The target is a bacterial HicB-like antitoxin of toxin-antitoxin system domain-containing protein.

Target sequence: MSEVKRIARIAAPWPFDAYAHIISRIADEDGGGYLITFPDLPGCMADGQTEAEAVENGRDAFAATVSALTDMGRDIPSPTFVPDDMTAFEASGKFLTRVPKSIHARLSTRAKAEDVSLNTLVLTFIAEGLSRREKHV

Starting minibinder sequence: SLEALAEELARRLGAPVIIYVVEDGSDEPTVLVRVGGYLIQVFPSWPLDESLRRVLKVLRILQ

Co-folded model of the target and the binder:
């Protein structure tokens, strides 16, 4: 079924500038131009013939998306996406590493003592290490 | 009309289509077509066939 629904624009709980947005080139066989998307707002997008136009259309799309999500009774996702200084590397969440046997044994012993899986313990240490390093230059 | 656009898109896509007209007190509301989890802007001044072409183009790009 189809519907036309009139809704009032509402003020966004966070400004447009707080949300990461990605400008991508549209292939010439698709008409060319530029697409803007928002990692924290799946489904929000706009396009333009220039990057600047895509951004301006993106501002309108953002405001309207906030209003539409609110009408749907959905929470507005907060702007949590921060581009890492990983320079656009695609992270899979999987990697392999070799640890010295002594480190492996220490991890295994501690995981048993804390009643958690080895994997859980390792993830905790990685998160702590990253957090500690991000607070120190 | 926006009703005709919504009906034609729903027919072509075989799925429900909602068009949001987002009003802010000006005479130029923002119009979004909600389809396939996306919100795609169209303009009320466009002929029906232009709006159809734009929505289908954007959906093709995203697939």
């Amino acid at each position: 079924m189809s519907e036309v629904k009139r809704i009032a624009r509402i003020a966004a709980p966070w400004p447009f500038d707080a949300y990461a947005h990605i400008i991508s080139r549209i292939a010439d066989e698709d008409g060319g131009g530029y697409l803007i998307t928002f990692p924290d707002l799946p489904g929000c997008m706009a396009d333009g013939q220039t990057e600047a136009e895509a951004v301006e259309n993106g501002r309108d799309a953002f405001a309207a998306t906030v209003s539409a999500l609110t009408d749907m009774g959905r929470d507005i996702p907060s702007p949590t996406f921060v581009p890492d200084d990983m320079t656009a590397f695609e992270a899979s969440g999987k990697f392999l590493t070799r640890v010295p046997k002594s480190i492996h044994a220490r991890l295994s012993t501690r995981a048993k003592a804390e009643d958690v899986s080895l994997n859980t313990l390792v993830l905790t240490f990685i998160a702590e290490g990253l957090s500690r390093r991000e607070k120190h230059v | 009309s926006l009703e005709a656009l919504a009906e034609e898109l729903a027919r072509r896509l075989g799925a429900p289509v909602i068009i949001y007209v987002v009003e802010d007190g000006s005479d130029e509301p923002t119009v979004l077509v909600r389809v396939g989890g996306y919100l795609i802007q169209v303009f009320p001044s466009w002929p029906l066939d232009e709006s159809l072409r734009r929505v289908l183009k954007v959906l093709r790009i995203l697939q």

All structures and outcomes described here are computed predictions, and none has been measured in an experiment.

## Round 1: L32V

With L32V, predicted binding is about the same as for the starting design. Leu32, on the binder's second strand, rests against Ala64 and Thr65 of a target helix. The shorter valine reaches only Ala64, while binder Thr30 picks up target Asp60 and binder Lys57 picks up target Asp30. These gains may offset the loss. The starting design remains the incumbent.

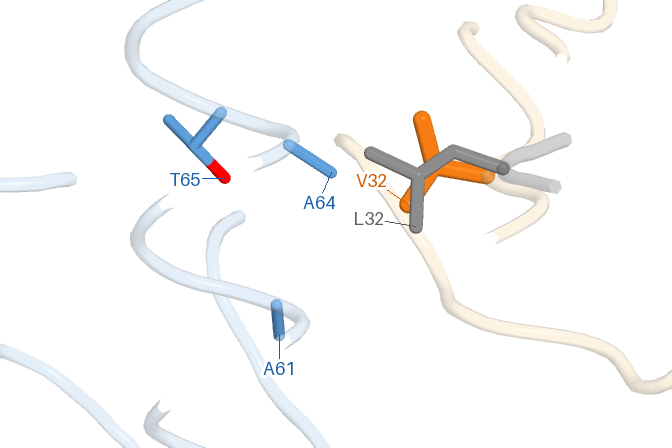
L32V beside target Ala61, Ala64 and Thr65, with the old side chain in gray, the new one in orange and target residues in blue. Here and below, any dashes link polar atoms that lie close in one sampled model; some don't hold up in repeat predictions, and the text doesn't count them.

## Round 2: F43K

F43K gives a better predicted binder. Phe43 sits in a binder loop and has no consistent contact with the target, and the lysine only grazes target Asn57. Elsewhere, binder Ile18 meets target Lys5. A polar side chain may suit this peripheral spot better than an aromatic ring, though such sparse contacts explain little. F43K is carried forward.

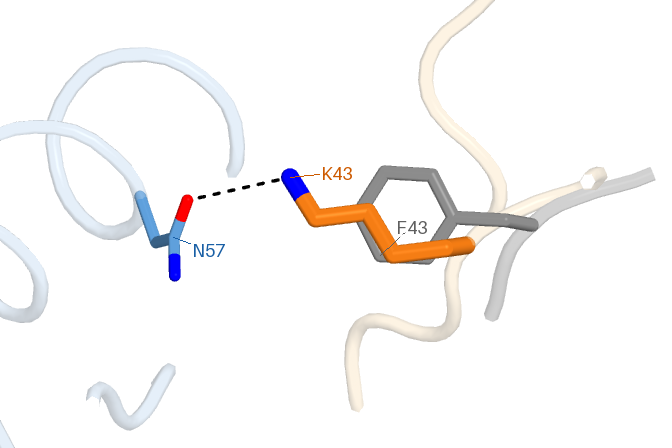
F43K with target Asn57.

## Round 3: E23Y

E23Y performs on a par with the incumbent in silico. Glu23, in the loop after the binder's first strand, forms a salt bridge with target Arg6. Tyrosine gives up the charge pair but lies against the same arginine, and the backbone hydrogen bonds to target Ile7 and Arg9 persist. The exchange appears to be an even one, and Glu23 stays.

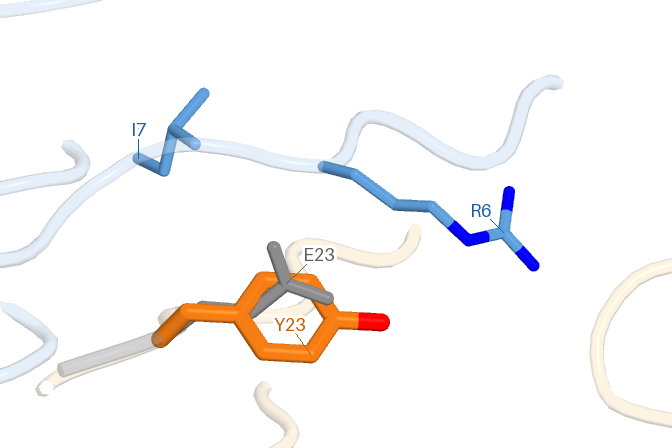
E23Y with target Arg6 and Ile7.

## Round 4: E7M

E7M leaves predicted binding essentially unchanged. Whether glutamate or methionine, this residue on the binder's first helix only brushes target Ser2, so a hydrophobic side chain probably finds little to bury itself against. The edit is not kept.

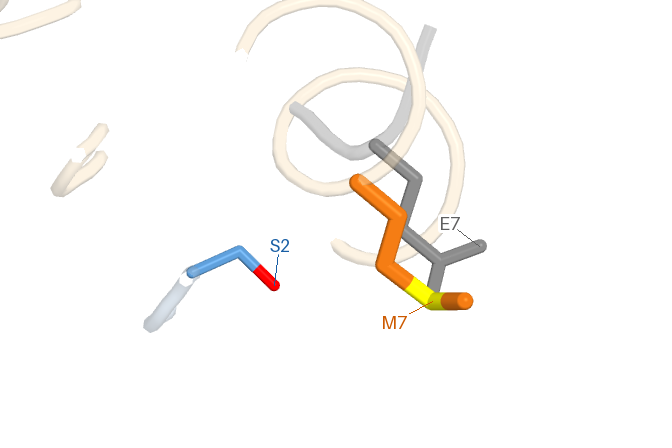
E7M near target Ser2.

## Round 5: I19Y

The I19Y variant is predicted to bind more weakly than the incumbent. Ile19 belongs to the binder's first strand, which pairs here with target Glu3 and Lys5 through backbone hydrogen bonds. Tyrosine keeps those bonds and adds contact with target Val4, so the contacts do not account for the decline. One possibility is that the beta-branched isoleucine supports the strand better. Ile19 stays.

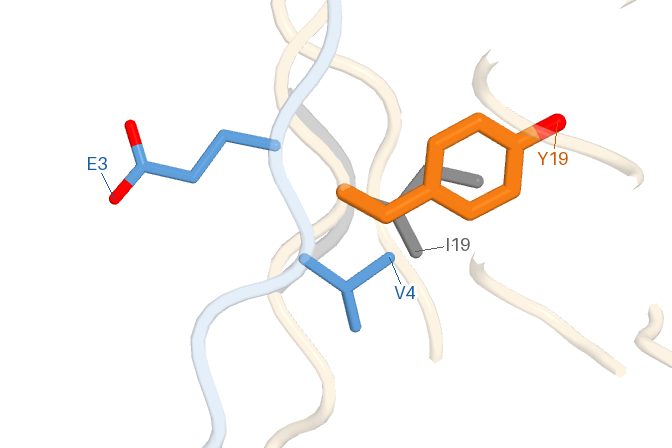
I19Y alongside target Glu3 and Val4.

## Round 6: Q41E

Q41E is level with the incumbent by the score. Gln41, on the binder's third strand, lightly touches target Met45, Ala46, Asn57, Asp60 and Ala61. Glutamate puts a negative charge near that of Asp60. Any repulsion may be balanced by a new backbone hydrogen bond from binder Leu39 to target Met45 and by binder Val58 meeting target Leu35. The incumbent stands.

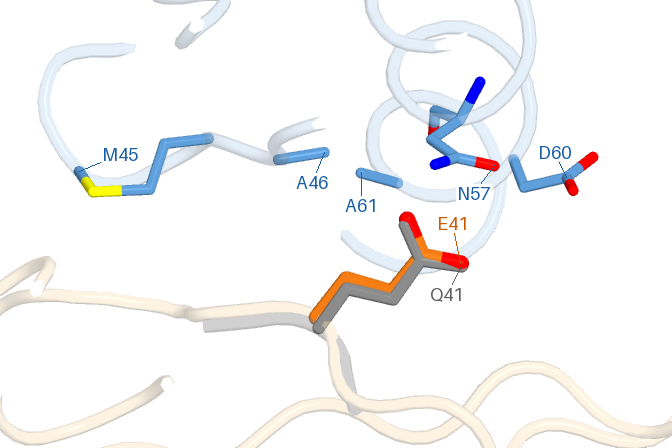
Q41E among target Met45, Ala46, Asn57, Asp60 and Ala61.

## Round 7: V21R and K57D

Together, V21R and K57D make a poorer predicted binder. On the binder's first strand, Arg21 keeps valine's backbone bonds to target Lys5 and Ile7 but brings a positive charge up against target Arg6. On the second helix, binder Lys57 contacts target Ile26 and hydrogen-bonds to the backbone of target Gly32. Aspartate loses these interactions and only skims target Asp30, itself acidic. Either edit could be responsible, and neither is kept.

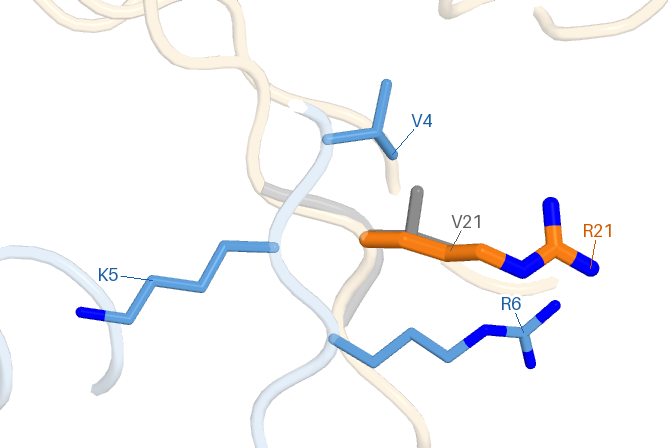
V21R with target Val4, Lys5 and Arg6, the old binder superimposed on the new pose.

## Round 8: I40M

I40M makes no appreciable difference in silico. Ile40, on the binder's third strand, has only a glancing contact with target Met45, whereas the longer, flexible methionine settles against it. Neighboring binder Leu39 gains a backbone bond to that residue and contact with target Met72, while binder Ile18 leaves target Lys5. The fuller packing brings no net advantage, and Ile40 stays.

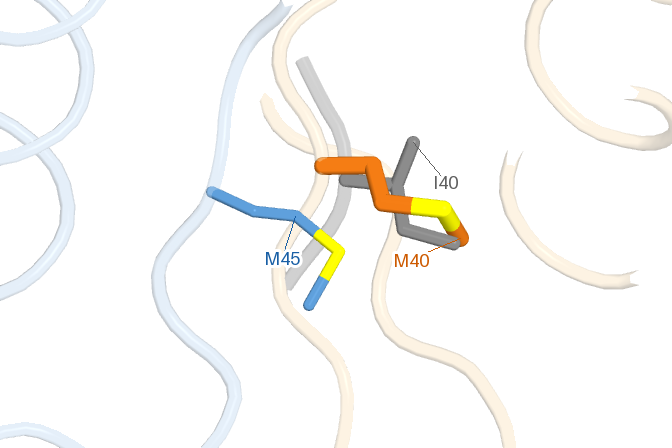
I40M next to target Met45.

## Round 9: L32V and I61V

The combination of L32V and I61V outperforms the incumbent in silico. Both edits shorten a hydrophobic side chain. Binder Val32 keeps the contact with target Ala64, and Val61, on the binder's second helix, keeps target Ile26 while letting go of target Asp30. Binder Leu39 and Gln41 gain backbone hydrogen bonds to target Met45, and binder Val22 reaches target Ser67.

The smaller side chains may let the third strand pair more fully with the target. L32V was neutral in round 1, but that was on an earlier design and I61V has not been tried alone, so the credit belongs to the pair. Both are carried forward.

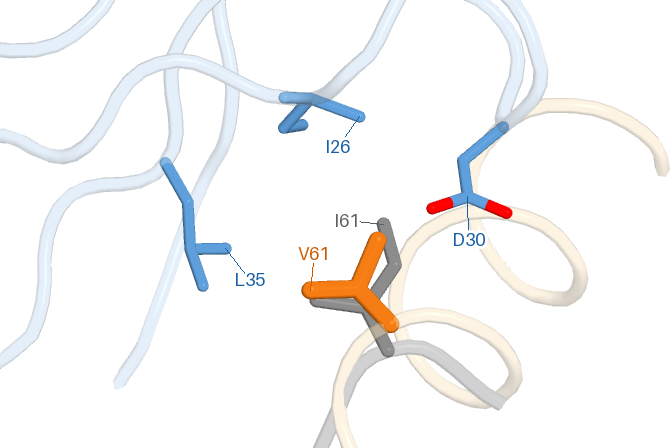
I61V with target Ile26, Asp30 and Leu35.

## Round 10: K57R

K57R is inferior by the score. In the incumbent, binder Lys57 runs along target Ile26, Asp30 and Gly31, hydrogen-bonds to the backbone of target Gly32 and forms a salt bridge with target Asp47. Arginine preserves the polar interactions but loses Ile26 and Gly31. Along the same helix, binder Arg54, Arg60 and Val61 lose their links to target Glu53, Asp30 and Ile26, respectively. Positive charge alone seems insufficient, and the broader guanidinium group may unseat the helix. Lys57 stays.

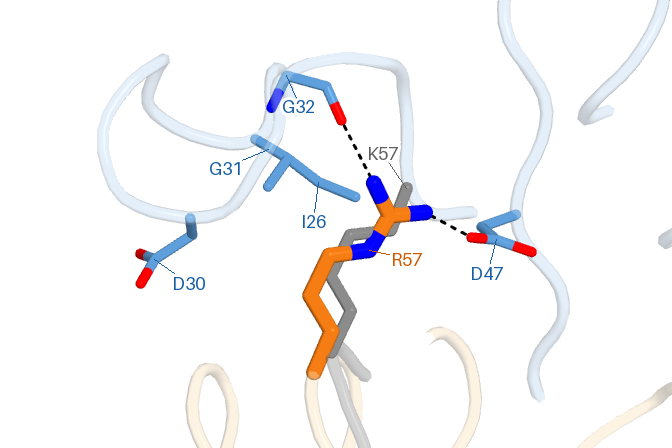
K57R among target Ile26, Asp30, Gly31, Gly32 and Asp47.

## Round 11: A10V and V22F

With A10V and V22F, the design is predicted to bind far more weakly. On the binder's first helix, Val10 firms up alanine's faint contact with target Ser2. Val22, at the end of the binder's first strand, fits between target Ile7, Arg9, Ala64 and Ser67. Phenylalanine adds target Ala63 but loses Arg9, as do binder Glu23 and Asp24, and the backbone bond from binder Gln41 to target Met45 disappears. The ring may be too large for this space, although its effect cannot be separated from that of A10V. Both edits are dropped.

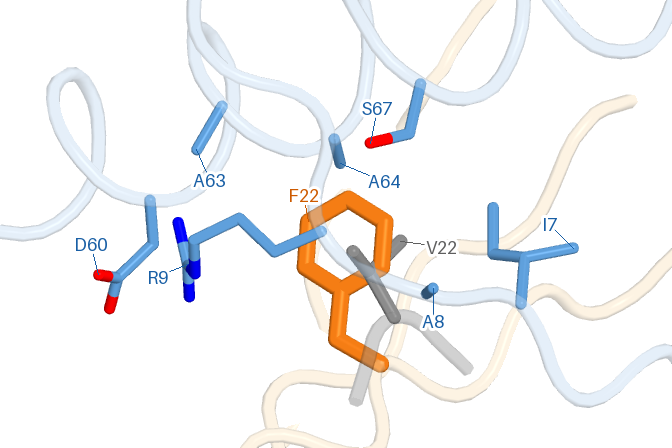
V22F with target Ile7, Arg9, Ala63, Ala64, Ser67 and their neighbors.

## Round 12: L39Y and R54H

L39Y with R54H roughly matches the incumbent in silico. On the binder's third strand, tyrosine extends leucine's side-chain contact with target Thr65 to target Gly43, Ala68 and Met72, but the strand loses its backbone bonds to target Met45. On the second helix, histidine replaces arginine's salt bridges to target Asp47 and Glu53 with a hydrogen bond to Asp47. Broader packing may compensate for the lost polar interactions. Neither edit is kept.

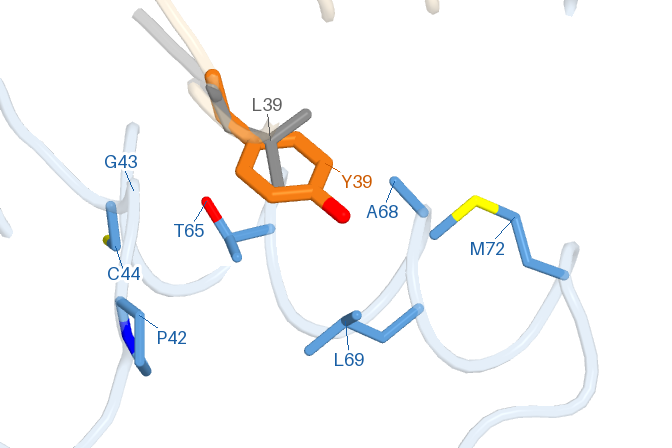
L39Y with target Gly43, Thr65, Ala68, Met72 and nearby residues.

## Round 13: E23D and D24L

E23D and D24L together underperform in silico by a wide margin. Binder Asp23 no longer makes glutamate's backbone hydrogen bonds to target Ile7 and Arg9, and scarcely reaches either residue. Binder Leu24 still lies against Arg9 but cannot form aspartate's salt bridge with it. The loop thus loses backbone pairing and charge pairing at once, a likely cause of the decline, though the share of each edit is unknown. The incumbent stands.

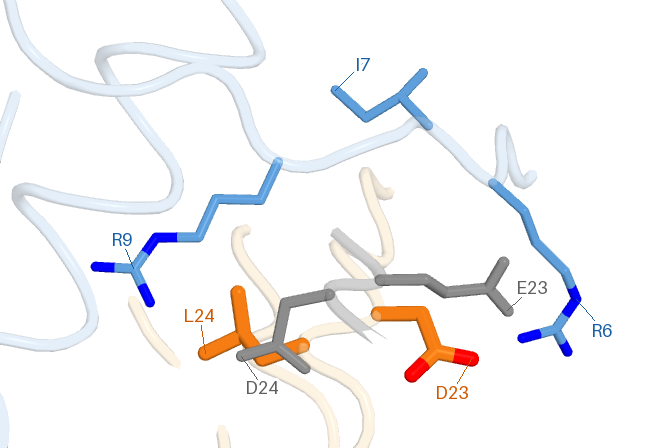
E23D and D24L with target Arg6, Ile7 and Arg9.

## Round 14: V22Y and Q41M

V22Y plus Q41M yields a far poorer predicted binder. Binder Met41 retains glutamine's backbone bond to target Met45 and its other contacts, and adds target Asp60. Binder Tyr22 loses valine's contact with target Ile7, and adjacent Glu23 loses its backbone bonds to target Ile7 and Arg9. The resemblance to round 11 suggests that an aromatic ring at position 22 pries the loop away, though neither round isolates it. Both edits are dropped.

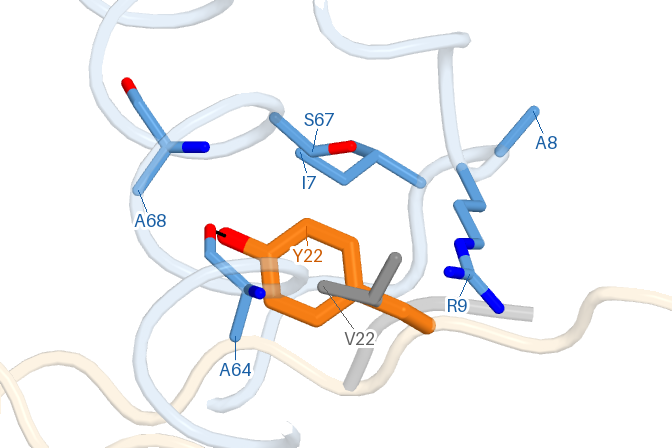
V22Y with target Ile7, Ala8, Arg9, Ala64, Ser67 and Ala68.

## Round 15: T30P

The T30P variant is predicted to bind more tightly. Thr30, in the loop leading into the binder's second strand, contacts only target Asp60. Proline also covers Ala63 and Ala64 on the same target helix. Its compact nonpolar ring plausibly suits this alanine surface and may stiffen the loop. Binder Tyr20 gains target Met72, while binder Val22 leaves target Ser67 and binder Glu23 loses its backbone bond to target Arg9, which therefore seems dispensable. T30P is carried forward.

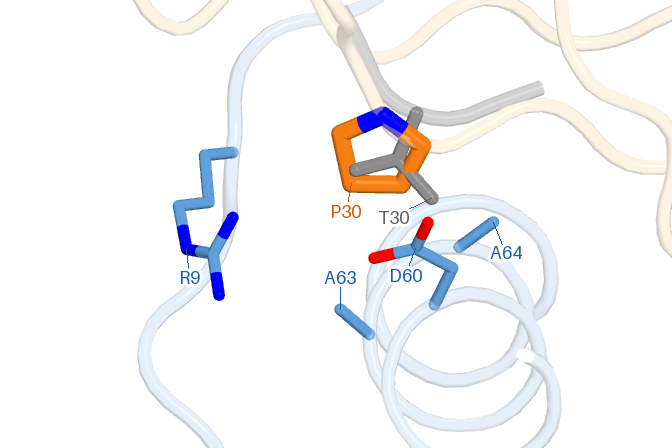
T30P with target Arg9, Asp60, Ala63 and Ala64.

## Round 16: L39S and W46Y

By the score, L39S with W46Y is inferior to the incumbent. Binder Ser39 keeps leucine's backbone bonds to target Gly43 and Met45 and its contact with target Thr65. At binder loop position 46, a marginal contact shifts from target Asn57 to Glu53. Binder Arg54 loses its salt bridge to target Glu53, and binder Val61 leaves target Ile26. Contacts at the edited sites explain little, though removing hydrophobic bulk may loosen the interface or the binder's own fold. Neither edit is kept.

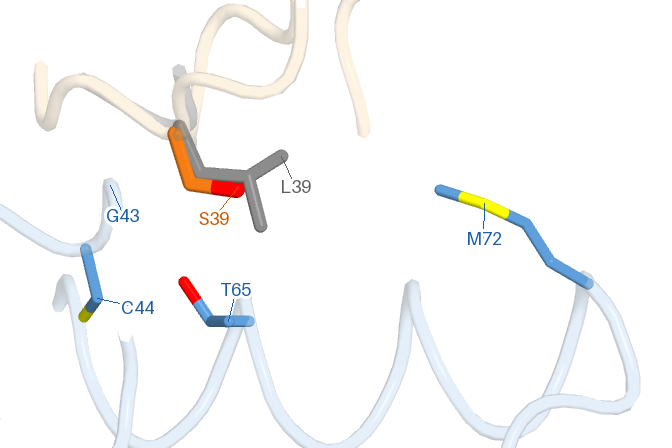
L39S with target Gly43, Cys44, Thr65 and Met72.

## Round 17: E3L and E7L

E3L and E7L leave predicted binding about where it is. On the binder's first helix, Leu3 still touches target Val4 but gives up glutamate's salt bridge with target Arg6, and position 7 stays at the fringe of target Ser2. Nearby contacts shuffle, with binder Pro16 meeting target Met1 and binder Val21 parting from Arg6. This edge appears tolerant of change, and the incumbent stands.

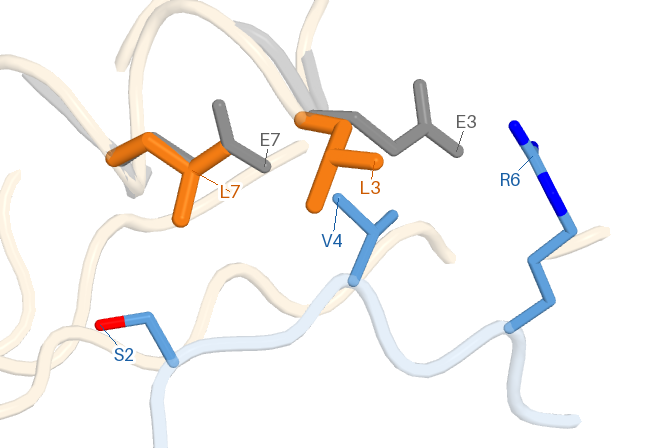
E3L and E7L with target Ser2, Val4 and Arg6.

## Round 18: I19H

I19H underperforms the incumbent in silico. Like tyrosine in round 5, histidine keeps the backbone bonds to target Glu3 and Lys5 and adds contact with target Val4. This time binder Leu2 loses its own contact with Val4. Both rings fare worse despite reaching the target, consistent with a role for isoleucine in supporting the strand or the packing around it. Ile19 stays.

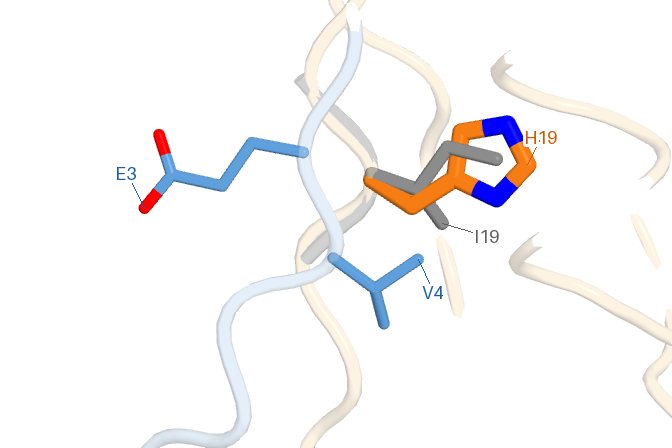
I19H alongside target Glu3 and Val4.

## The resulting design

The best design overall is the one from round 15, carrying T30P, L32V, F43K and I61V. It is a far better predicted binder than the starting design, and its interface is modelled with confidence.

Final sequence: SLEALAEELARRLGAPVIIYVVEDGSDEPPVVVRVGGYLIQVKPSWPLDESLRRVLKVLRVLQ

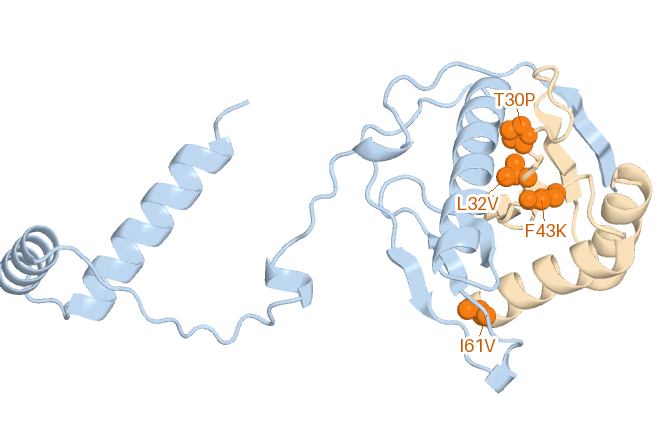
The whole final complex, with the target in pale blue, the binder in pale orange and the side chains that differ from the start as orange spheres.

## What the predictions favor

The predictions favor a binder that pairs its strands with the target's backbone. Binder Val17, Ile19, Val21 and Glu23 hydrogen-bond along target Met1 to Ile7, while binder Leu39 and Gln41 pair with the stretch from target Gly43 to Met45. Beta-branched hydrophobic residues fare best among those tried at binder positions 19, 21 and 22, and the acidic Asp24 in the following loop complements target Arg9.

Against the target helix around Ala64, compact nonpolar side chains are favored: proline at binder position 30 and valine at 22 and 32, the last improving the design only in company with Val61. Binder Tyr20 covers target Ala68, Asp71 and Met72 farther along. On the binder's second helix, Arg54 and Lys57 supply positive charge to target Asp47, with Arg54 also reaching target Glu53. The aliphatic binder residues Val58, Val61 and Leu62 cover the patch formed by target Ile26, Leu35 and Met45. At the periphery, lysine is preferred to phenylalanine at binder position 43, and hydrophobic residues at 3 and 7 add nothing.

The predictions argue against tyrosine or histidine at binder position 19 and arginine at 57. With less certainty, because the edits come in pairs, they also argue against aromatic rings at 22, a positive charge at 21, an acid at 57, E23D with D24L, and L39S with W46Y. Throughout, they favor side chains that fit while preserving strand pairing over larger ones that merely touch more of the target.